# Designing an antibody Fv against a FeoA domain protein

The target is a bacterial FeoA domain protein: MSLTDVQGGKRVRFVAVDGGRVLQGRLAALGLVPGAEIQVVQNEGRGPVILSVGSSRMALGRGMADKILVI

The starting Fv, numbered sequentially along each chain, is: VH: EVQLVESGGGVVQPGGSLRLSCAASGFPFDEAFMHWVRQAPGKGLEWVSVIASFSDTTYYADSVKGRFSISRDDSKNSLYLQMNSLRTEDTALYYCAKMKFPPRVRGGRRRSTLAVWGQGTTVTVSS VL: QSVLTQPPSASGTPGQRVTISCSGSSSIIGGNGINWYQQLPGTAPKLLIYSNNKRPSGVPDRFSGSKSGTSASLAISGLQSEDEADYYCAAVDNSYRSVFGGGTKLTVL

Predicted structure:
């Protein structure tokens, strides 16, 4: 599944990006590395997905969130 | 043109080991989730294992867990399956396959498929 | 497999429409989409239908897929002798594992 499939309030783990090495590198710089735990703070089915990785919060557009593959 | 070519099959005794290889070409191998799928003679398809892109994330069928190990070498565009403690029921044609993630269907969950398959390599486990 | 159930065989005559069913739980059928694979005798499987009803480039439009409730279907209209093959439905779970149905041997009479 991708981040856009994850209900708000759930925890998942980063597996991979559906994209190239440049995008993979950019996400790694934000703490989204293989095995990283992601707390999905808010996902209302539209608008950005709000998530927490470590102590950092971020908002991802749904197009980007859909490229983040989780378990 | 995407191509997958399996090799390393053979005849081995029960308890033996074999290492399968899959040579990939025509796509960015390091961006792909790669799978092994097997088919026993006269039987259906059985999923064996997957390895994710850019990582060591792997999953195995219960029937092979602890005995088989999937790996990849992105510098060589190669996928591997190390098979240990082989049993007669492991006799099969072994395929490698490339997973694709098509665009999301509106209102649906993220989709995936085994879009490209190799021709397979035969493993026979017999006394 | 018990997870996705297909009839073991199906048959038809040239020009007819044949359907092959694939039954499972509502979570599997309504989950991450159903894929269909064609395996001609002595060859590797080939992706025939993905995401329930989409055709890859090169697959004729006489092949179509659908789902409803706990069932998915592959339909082959205008049946041809070269359609004689084994057909597998499959789902991918949330751990990227592919689960195959038991397969259906289609005979063209």
């Amino acid at each position: 599944m991708s981040l856009t499939d994850v209900q708000g309030g759930k925890r998942v783990r980063f597996v991979a990006v559906d994209g190239g090495r440049v995008l993979q590198g950019r996400l790694a710089a934000l703490g989204l590395v293989p095995g990283a735990e992601i707390q999905v703070v808010q996902n209302e089915g539209r608008g950005p997905v709000i998530l927490s990785v470590g102590s950092s919060r971020m908002a991802l557009g749904r197009g980007m969130a859909d490229k983040i593959l989780v378990i | 043109e995407v191509q997958l070519v399996e090799s390393g099959g053979g005849v081995v005794q029960p308890g033996g080991s074999l290492r399968l290889s899959c040579a990939a070409s025509g796509f960015p191998f390091d961006e792909a989730f790669m799978h092994w799928v097997r088919q026993a003679p006269g039987k259906g398809l059985e999923w064996v294992s997957v390895i994710a892109s850019f990582s060591d994330t792997t999953y195995y069928a219960d029937s092979v867990k602890g005995r088989f190990s999937i790996s990849r070498d992105d510098s060589k565009n190669s996928l591997y399956l190390q098979m240990n403690s082989l049993r007669t029921e492991d006799t099969a044609l072994y395929y490698c396959a490339k997973m694709k993630f098509p665009p999301r269907v509106r209102g649906g969950r993220r989709r995936s498929t085994l879009a490209v398959w190799g021709q397979g390599t035969t493993v026979t486990v017999s006394s | 497999q018990s997870v996705l159930t297909q009839p073991p065989s199906a048959s038809g005559t040239p020009g007819q429409r044949v359907t092959i069913s694939c039954s499972g739980s509502s979570s599997i059928i309504g989950g991450n989409g159903i894929n269909w694979y064609q395996q001609l005798p002595g060859t590797a499987p080939k992706l025939l239908i993905y995401s329930n009803n989409k055709r890859p480039s090169g697959v004729p439009d006489r092949f179509s897929g659908s789902k409803s409730g706990t069932s998915a279907s592959l339909a082959i209209s205008g049946l041809q002798s070269e359609d004689e093959a084994d057909y597998y439905c499959a789902a991918v779970d949330n751990s990227y594992r592919s689960v195959f149905g038991g397969g259906t041997k289609l005979t063209v009479l």

All structures here are modeled, so every effect on binding is a prediction rather than a measurement.

## 1. Heavy F33G, F54N and F101L

The mutant combining heavy F33G, F54N and F101L is predicted to be strongly deleterious. In the starting design, our template, heavy F33 in CDR-H1 covers target strand residues V15, A16 and L69. Heavy F54 in CDR-H2 lies against target V17, G20, R21 and Q24, and heavy F101 in CDR-H3 meets target L69. The mutant cannot be placed reliably on the target, probably because so much nonpolar surface is gone.

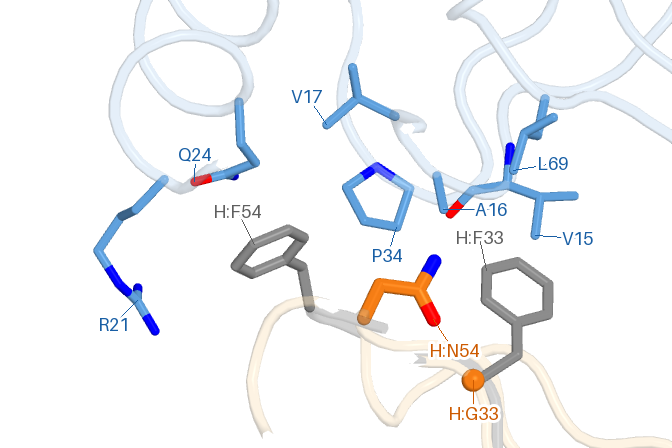
Heavy F54N and F33G are laid onto the template's pose near target V15, V17, R21 and L69, with old side chains gray, new ones orange and target residues blue. Here and below, any dashes link polar atoms that lie close in one sampled model; the text counts only contacts that most of the models share.

## 2. Heavy E31N, A52K and S53I; light Y96M

With heavy E31N, A52K and S53I and light Y96M, the design scores far below the template. Heavy E31 originally rests against target G20, while heavy A52 and S53 skim the strand around target V15. Light Y96 in CDR-L3 contacts that valine and hydrogen-bonds to the backbone of target M1 and V70. No dependable binding mode emerges. Methionine lacks the tyrosine hydroxyl, and the larger CDR-H2 residues may crowd the strand.

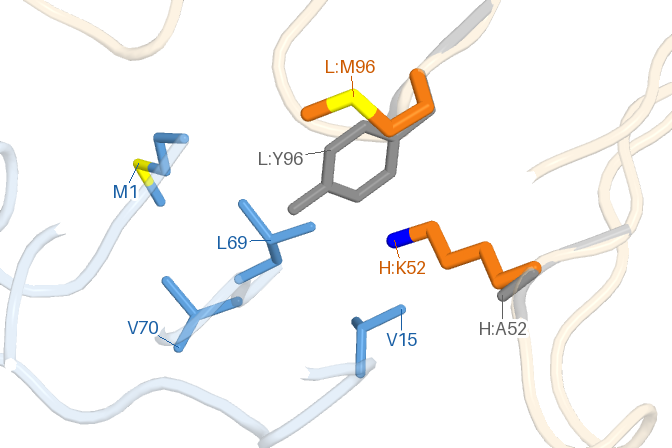
Light Y96M and heavy A52K are overlaid on the template's pose beside target M1, V15, L69 and V70.

## 3. Heavy E31S, F54G and R110H

The predicted effect of heavy E31S, F54G and R110H is strongly negative. In the template, heavy R110 in CDR-H3 forms salt bridges with target D18 and D66. Histidine is shorter and mostly uncharged, so it is unlikely to preserve them. The mutant also loses the heavy F54 ring and alters a residue touching target G20. Its placement is uncertain, and these effects cannot be separated.

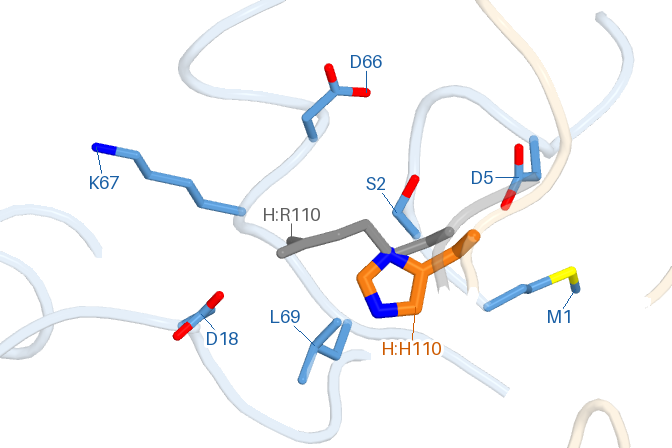
Heavy R110H is shown with target S2, D5, D18 and D66.

## 4. Heavy F33Y, S55A and G108S; light Y96F

Heavy F33Y, S55A and G108S with light Y96F are predicted to destabilize the complex greatly. In the template, heavy S55 touches target P34 and heavy G108 grazes target D5. The replacements are chemically modest, yet the mutant's contacts cannot be trusted. Plausible causes are the hydroxyl added at heavy 33, against a nonpolar patch, and the hydroxyl removed at light 96, where tyrosine bonds to the target backbone.

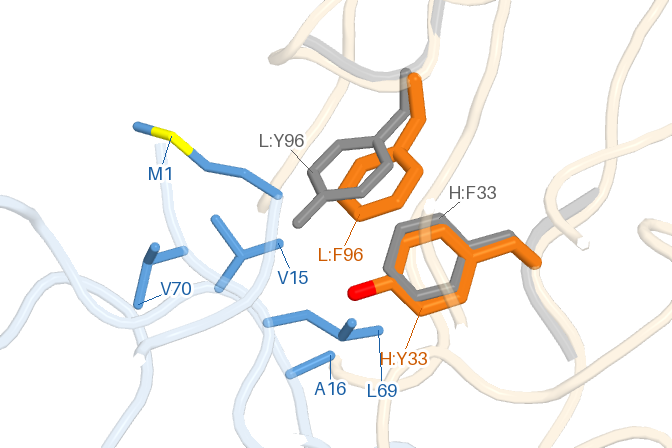
Light Y96F and heavy F33Y are laid onto the template's pose near target M1, V15, A16, L69 and V70.

## 5. Heavy R110F

Heavy R110F alone scores far below the template. Besides pairing with target D18 and D66, the arginine touches target S2 and makes backbone-mediated hydrogen bonds with target D5 and D66. With phenylalanine, no convincing complex is modeled. This isolated replacement suggests that the acidic patch needs a long, positive hydrogen-bond donor, and that bulk is no substitute.

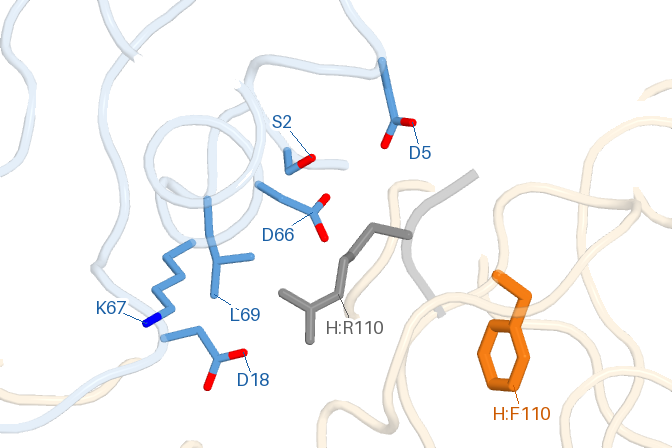
Heavy R110F is overlaid on the template's pose among target S2, D5, D18 and D66.

## 6. Light S98A

Light S98A is predicted to be beneficial, and this mutant becomes the template. Neither residue at this CDR-L3 position has a lasting contact with the target. Elsewhere, heavy F54 trades contact with target R21 for A16, and light Y96 reaches target I71. The gain may be indirect, perhaps through the conformation of the loop.

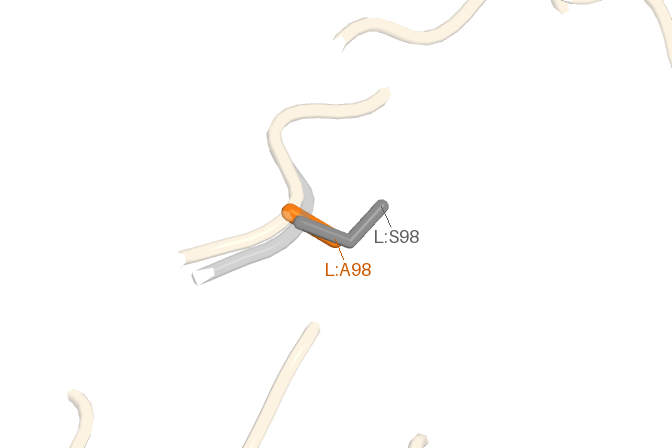
Light S98A is shown with no target residue close enough to draw.

## 7. Heavy D30E

Heavy D30E scores above the template and is carried forward. Both acids at this CDR-H1 position form a salt bridge with R21 on a target helix, and glutamate's extra methylene may allow a more relaxed geometry. Meanwhile, heavy F54 picks up target G20 and R21 and releases A16, and light S95 takes over from light Y96 against target I71.

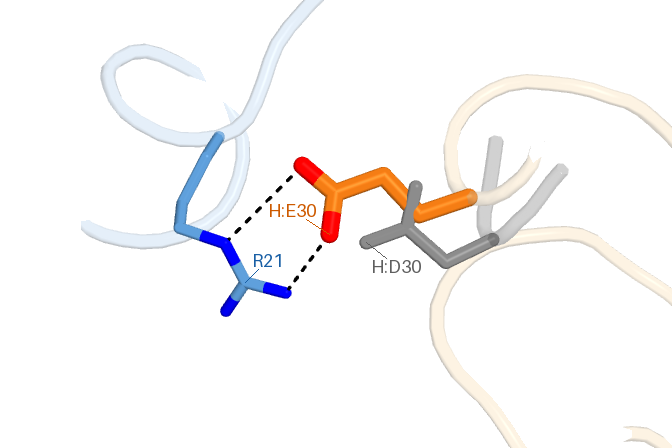
Heavy D30E appears beside target R21.

## 8. Heavy T57F

Heavy T57F is predicted to be highly deleterious. The template's threonine, in CDR-H2, only brushes target V15 and P34, and the mutant has no well-defined position on the target. Those neighbors are nonpolar, so the likely problem is shape: a large, rigid ring may not fit the space.

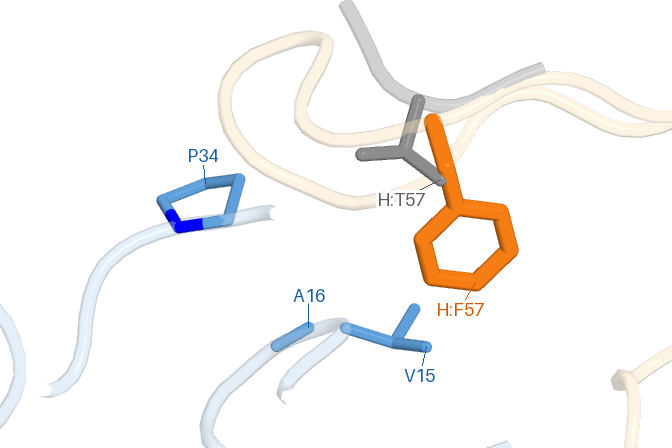
Heavy T57F is laid onto the template's pose next to target V15, A16 and P34.

## 9. Heavy S55V; light S95E and Y96R

Combining heavy S55V with light S95E and Y96R has a large negative predicted effect. In the template, heavy S55 meets target P34, light S95 meets target I71, and light Y96 lies against target V15 and V70 while bonding to the backbone. The mutant's arrangement is unresolved, but placing charges against these nonpolar residues and losing the tyrosine ring could both be costly.

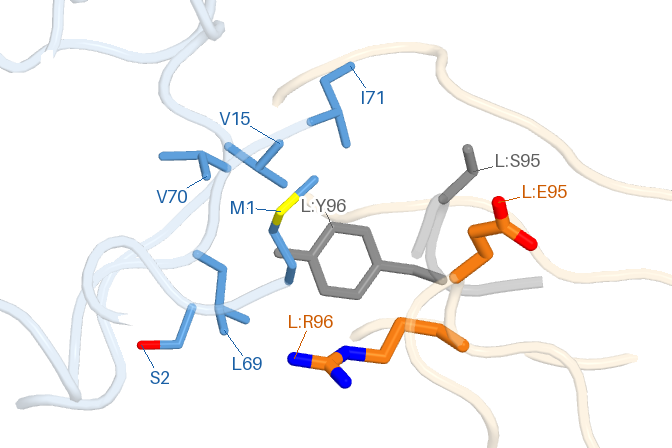
Light Y96R and S95E are shown with target M1, V15, V70 and I71.

## 10. Heavy T57I and T113V; light V92I and N94D

Heavy T57I and T113V with light V92I and N94D are predicted to stabilize the complex, and all four enter the template. Heavy I57 now sits against target V15 and P34, which threonine only grazed. Isoleucine keeps threonine's branched shape and adds nonpolar surface, apparently filling a space unsuited to phenylalanine.

Heavy 113 and light 92 stay off the target, and light D94, like the asparagine, just skims target M1, V70 and I71. Heavy T57I offers the clearest explanation, but no mutant isolates it.

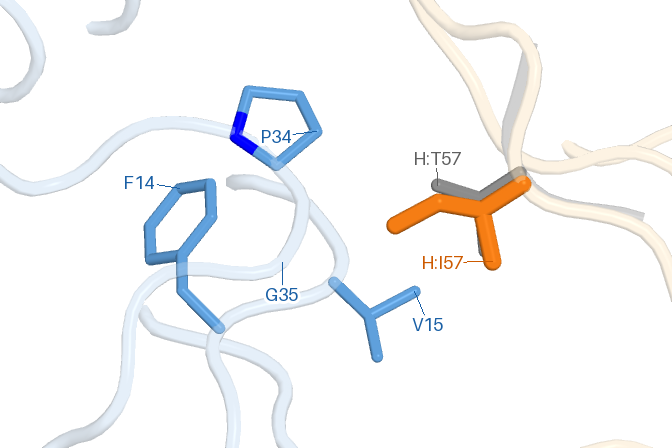
Heavy T57I is shown with target F14, V15, P34 and G35.

## 11. Heavy A32T, T58S and P102L

The predicted effect of heavy A32T, T58S and P102L is positive, making this the new template. These positions, one in each heavy CDR, make no consistent target contact before or after. However, light D94 gains a backbone-to-backbone hydrogen bond with target M1. The loops may settle differently, though the benefit cannot be assigned to one replacement.

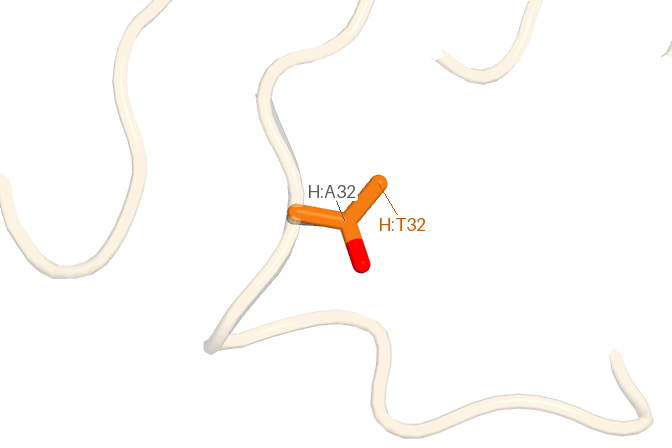
Heavy A32T appears with no target residue within drawing range.

## 12. Light P56A

Light P56A is predicted to be neutral, so the template keeps its proline. Neither side chain at this CDR-L2 position engages the target, which probably explains the tolerance.

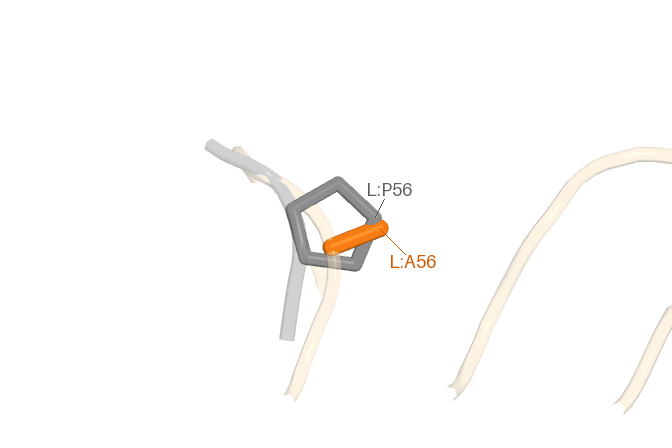
Light P56A is shown without target residues, none being near enough.

## 13. Light N32Y

Light N32Y scores about level with the template and is not kept. This CDR-L1 position lacks a stable target contact as either asparagine or tyrosine. Extra aromatic surface seems to offer little when it has no partner.

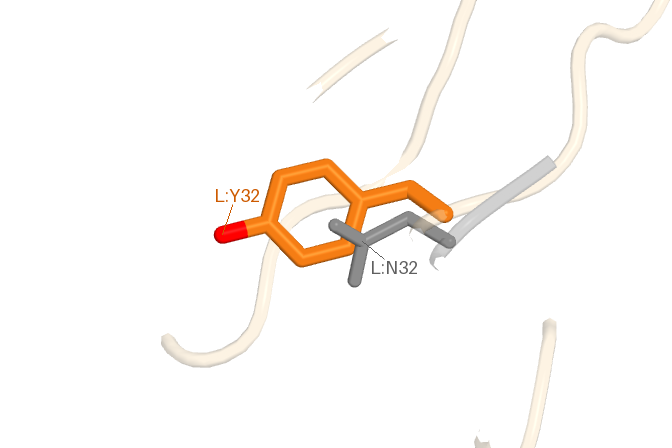
Light N32Y is shown with no target residue close enough to include.

## 14. Light N32Y, N52D and K54Q

Together, light N32Y, N52D and K54Q leave predicted binding essentially unchanged, and the template stands. None of these CDR-L1 and CDR-L2 positions holds a contact with the target in either design. Heavy F101 gains contact with target D18 while light S95 loses target I71, with no evident net effect.

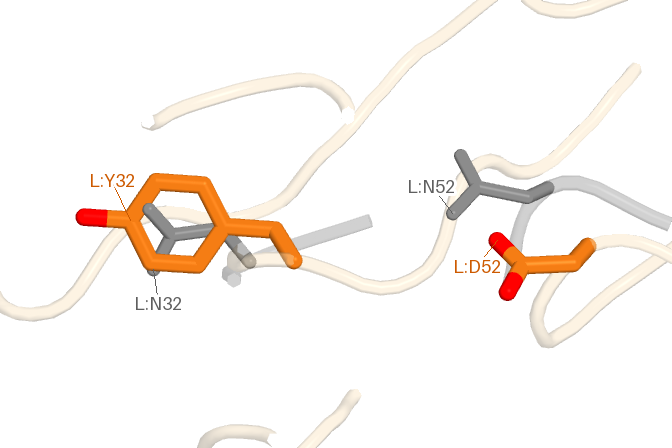
Light N32Y and N52D appear with no target residue near enough to draw.

## 15. Heavy F33D, F54L and R109I

Heavy F33D, F54L and R109I are predicted to be severely deleterious as a set. The template's rings cover the target strands and the start of the helix at R21, while heavy R109 leans on target D5. No reliable complex is obtained for the mutant. Aspartate would be costly to bury against target V15, A16 and L69, leucine offers less surface than phenylalanine, and isoleucine removes a positive charge beside an acid.

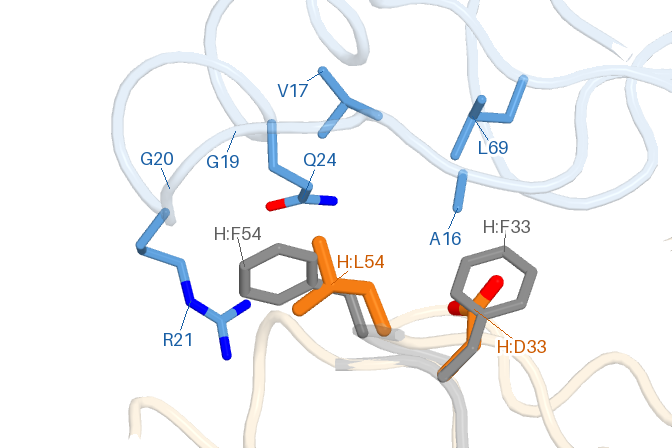
Heavy F54L and F33D are overlaid on the template's pose near target A16, V17, R21, Q24 and L69.

## 16. Heavy F33Y, S55W and R110N; light D94W

The mutant carrying heavy F33Y, S55W and R110N and light D94W scores far below the template. Its orientation on the target is uncertain, so we reason from the old contacts. Asparagine cannot reproduce the salt bridge from heavy R110 to target D18. Tryptophans may be too large where heavy S55 meets target P34 and light D94 meets target M1, and heavy Y33 again brings a hydroxyl to a nonpolar patch.

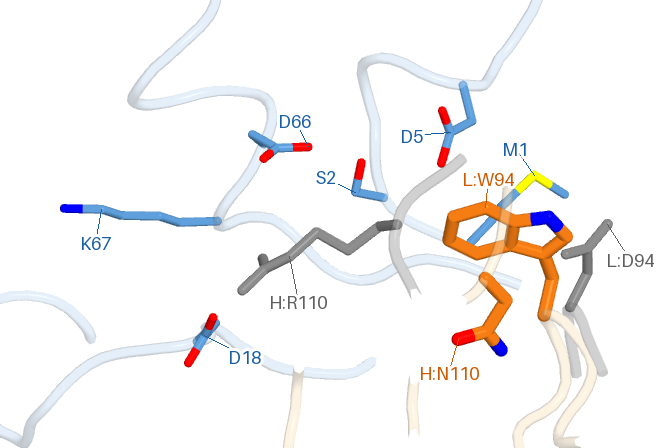
Light D94W and heavy R110N are laid onto the template's pose beside target M1, D5, D18 and D66.

## 17. Heavy F54L

On its own, heavy F54L is predicted to destabilize the complex greatly. Phenylalanine spans target V17, G20, R21 and Q24, whereas leucine retains only Q24. Hydrophobicity alone thus appears insufficient. A broad, flat ring probably suits this stretch, where the lack of a side chain at target G20 allows a close approach. The same loss may contribute to mutants 1, 3 and 15.

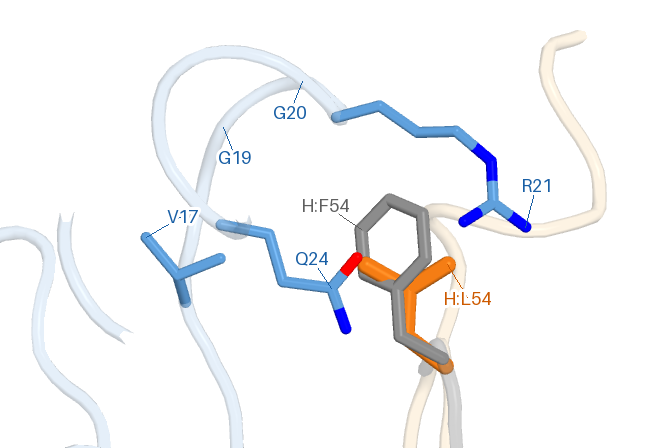
Heavy F54L is shown with target V17, G19, G20, R21 and Q24.

## 18. Heavy V105I

The predicted effect of heavy V105I is negligible, and valine stays. Although it neighbors heavy R104, which forms salt bridges with target D5 and D66, this CDR-H3 position makes no persistent target contact with either side chain.

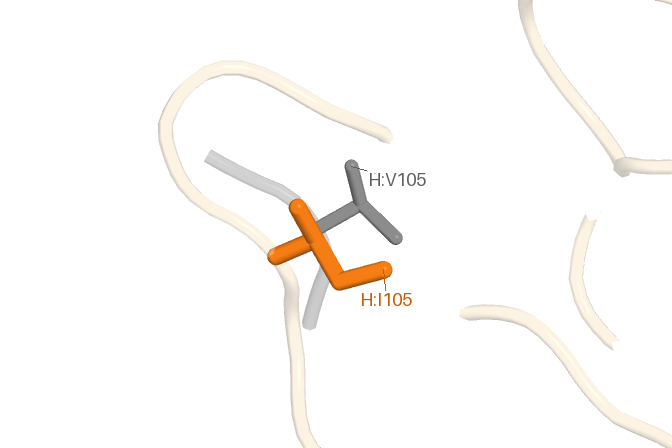
Heavy V105I appears with no target residue close enough to show.

## The final design

The best design is mutant 11: VH: EVQLVESGGGVVQPGGSLRLSCAASGFPFEETFMHWVRQAPGKGLEWVSVIASFSDISYYADSVKGRFSISRDDSKNSLYLQMNSLRTEDTALYYCAKMKFLPRVRGGRRRSVLAVWGQGTTVTVSS VL: QSVLTQPPSASGTPGQRVTISCSGSSSIIGGNGINWYQQLPGTAPKLLIYSNNKRPSGVPDRFSGSKSGTSASLAISGLQSEDEADYYCAAIDDSYRAVFGGGTKLTVL

It carries heavy D30E, A32T, T57I, T58S, P102L and T113V, with light V92I, N94D and S98A. It scores far above the starting design in predicted binding, and its interface is modeled with confidence.

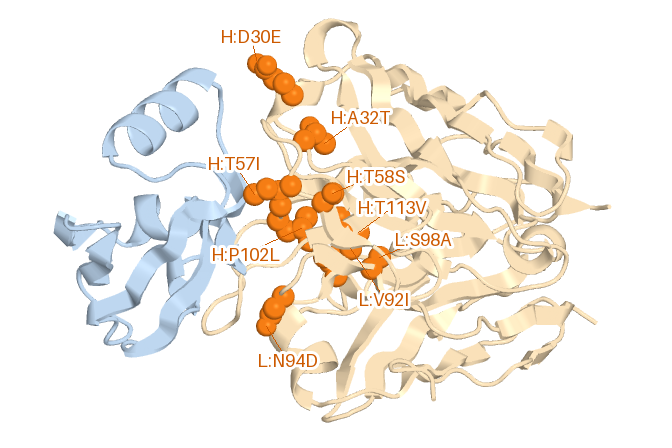
The final complex is shown with the target pale blue, the binder pale orange and the side chains that differ from the start as orange spheres.

## What this target wants from a binder

The predictions favor fitted nonpolar side chains over the target's strands and the adjoining loop and helix. The clearest case is phenylalanine at heavy 54, against target V17, G20, R21 and Q24. Phenylalanines at heavy 33 and 101 cover the patch of target V15, A16 and L69, and isoleucine at heavy 57 fits against target V15 and P34, though these preferences rest on combined replacements.

They also favor complementary charges. Arginine at heavy 110 pairs with target D18, and glutamate is preferred to aspartate at heavy 30, opposite target R21. Heavy R104 bridges target D5 and D66, although no mutant tests it. On the light chain, Y96 provides both a ring and hydrogen bonds to the backbone of target M1 and V70. Every mutant lacking it fares poorly, but each has other replacements too.

The predictions argue against shrinking heavy 54 or putting phenylalanine at heavy 57 or 110, and less directly against polar or charged groups facing the nonpolar strands. The tested replacements in CDR-L1 and CDR-L2 bring nothing. Predicted gains come from keeping the aromatic and arginine anchors while making mostly modest replacements around them, including some, such as light S98A, that lie outside the contact surface.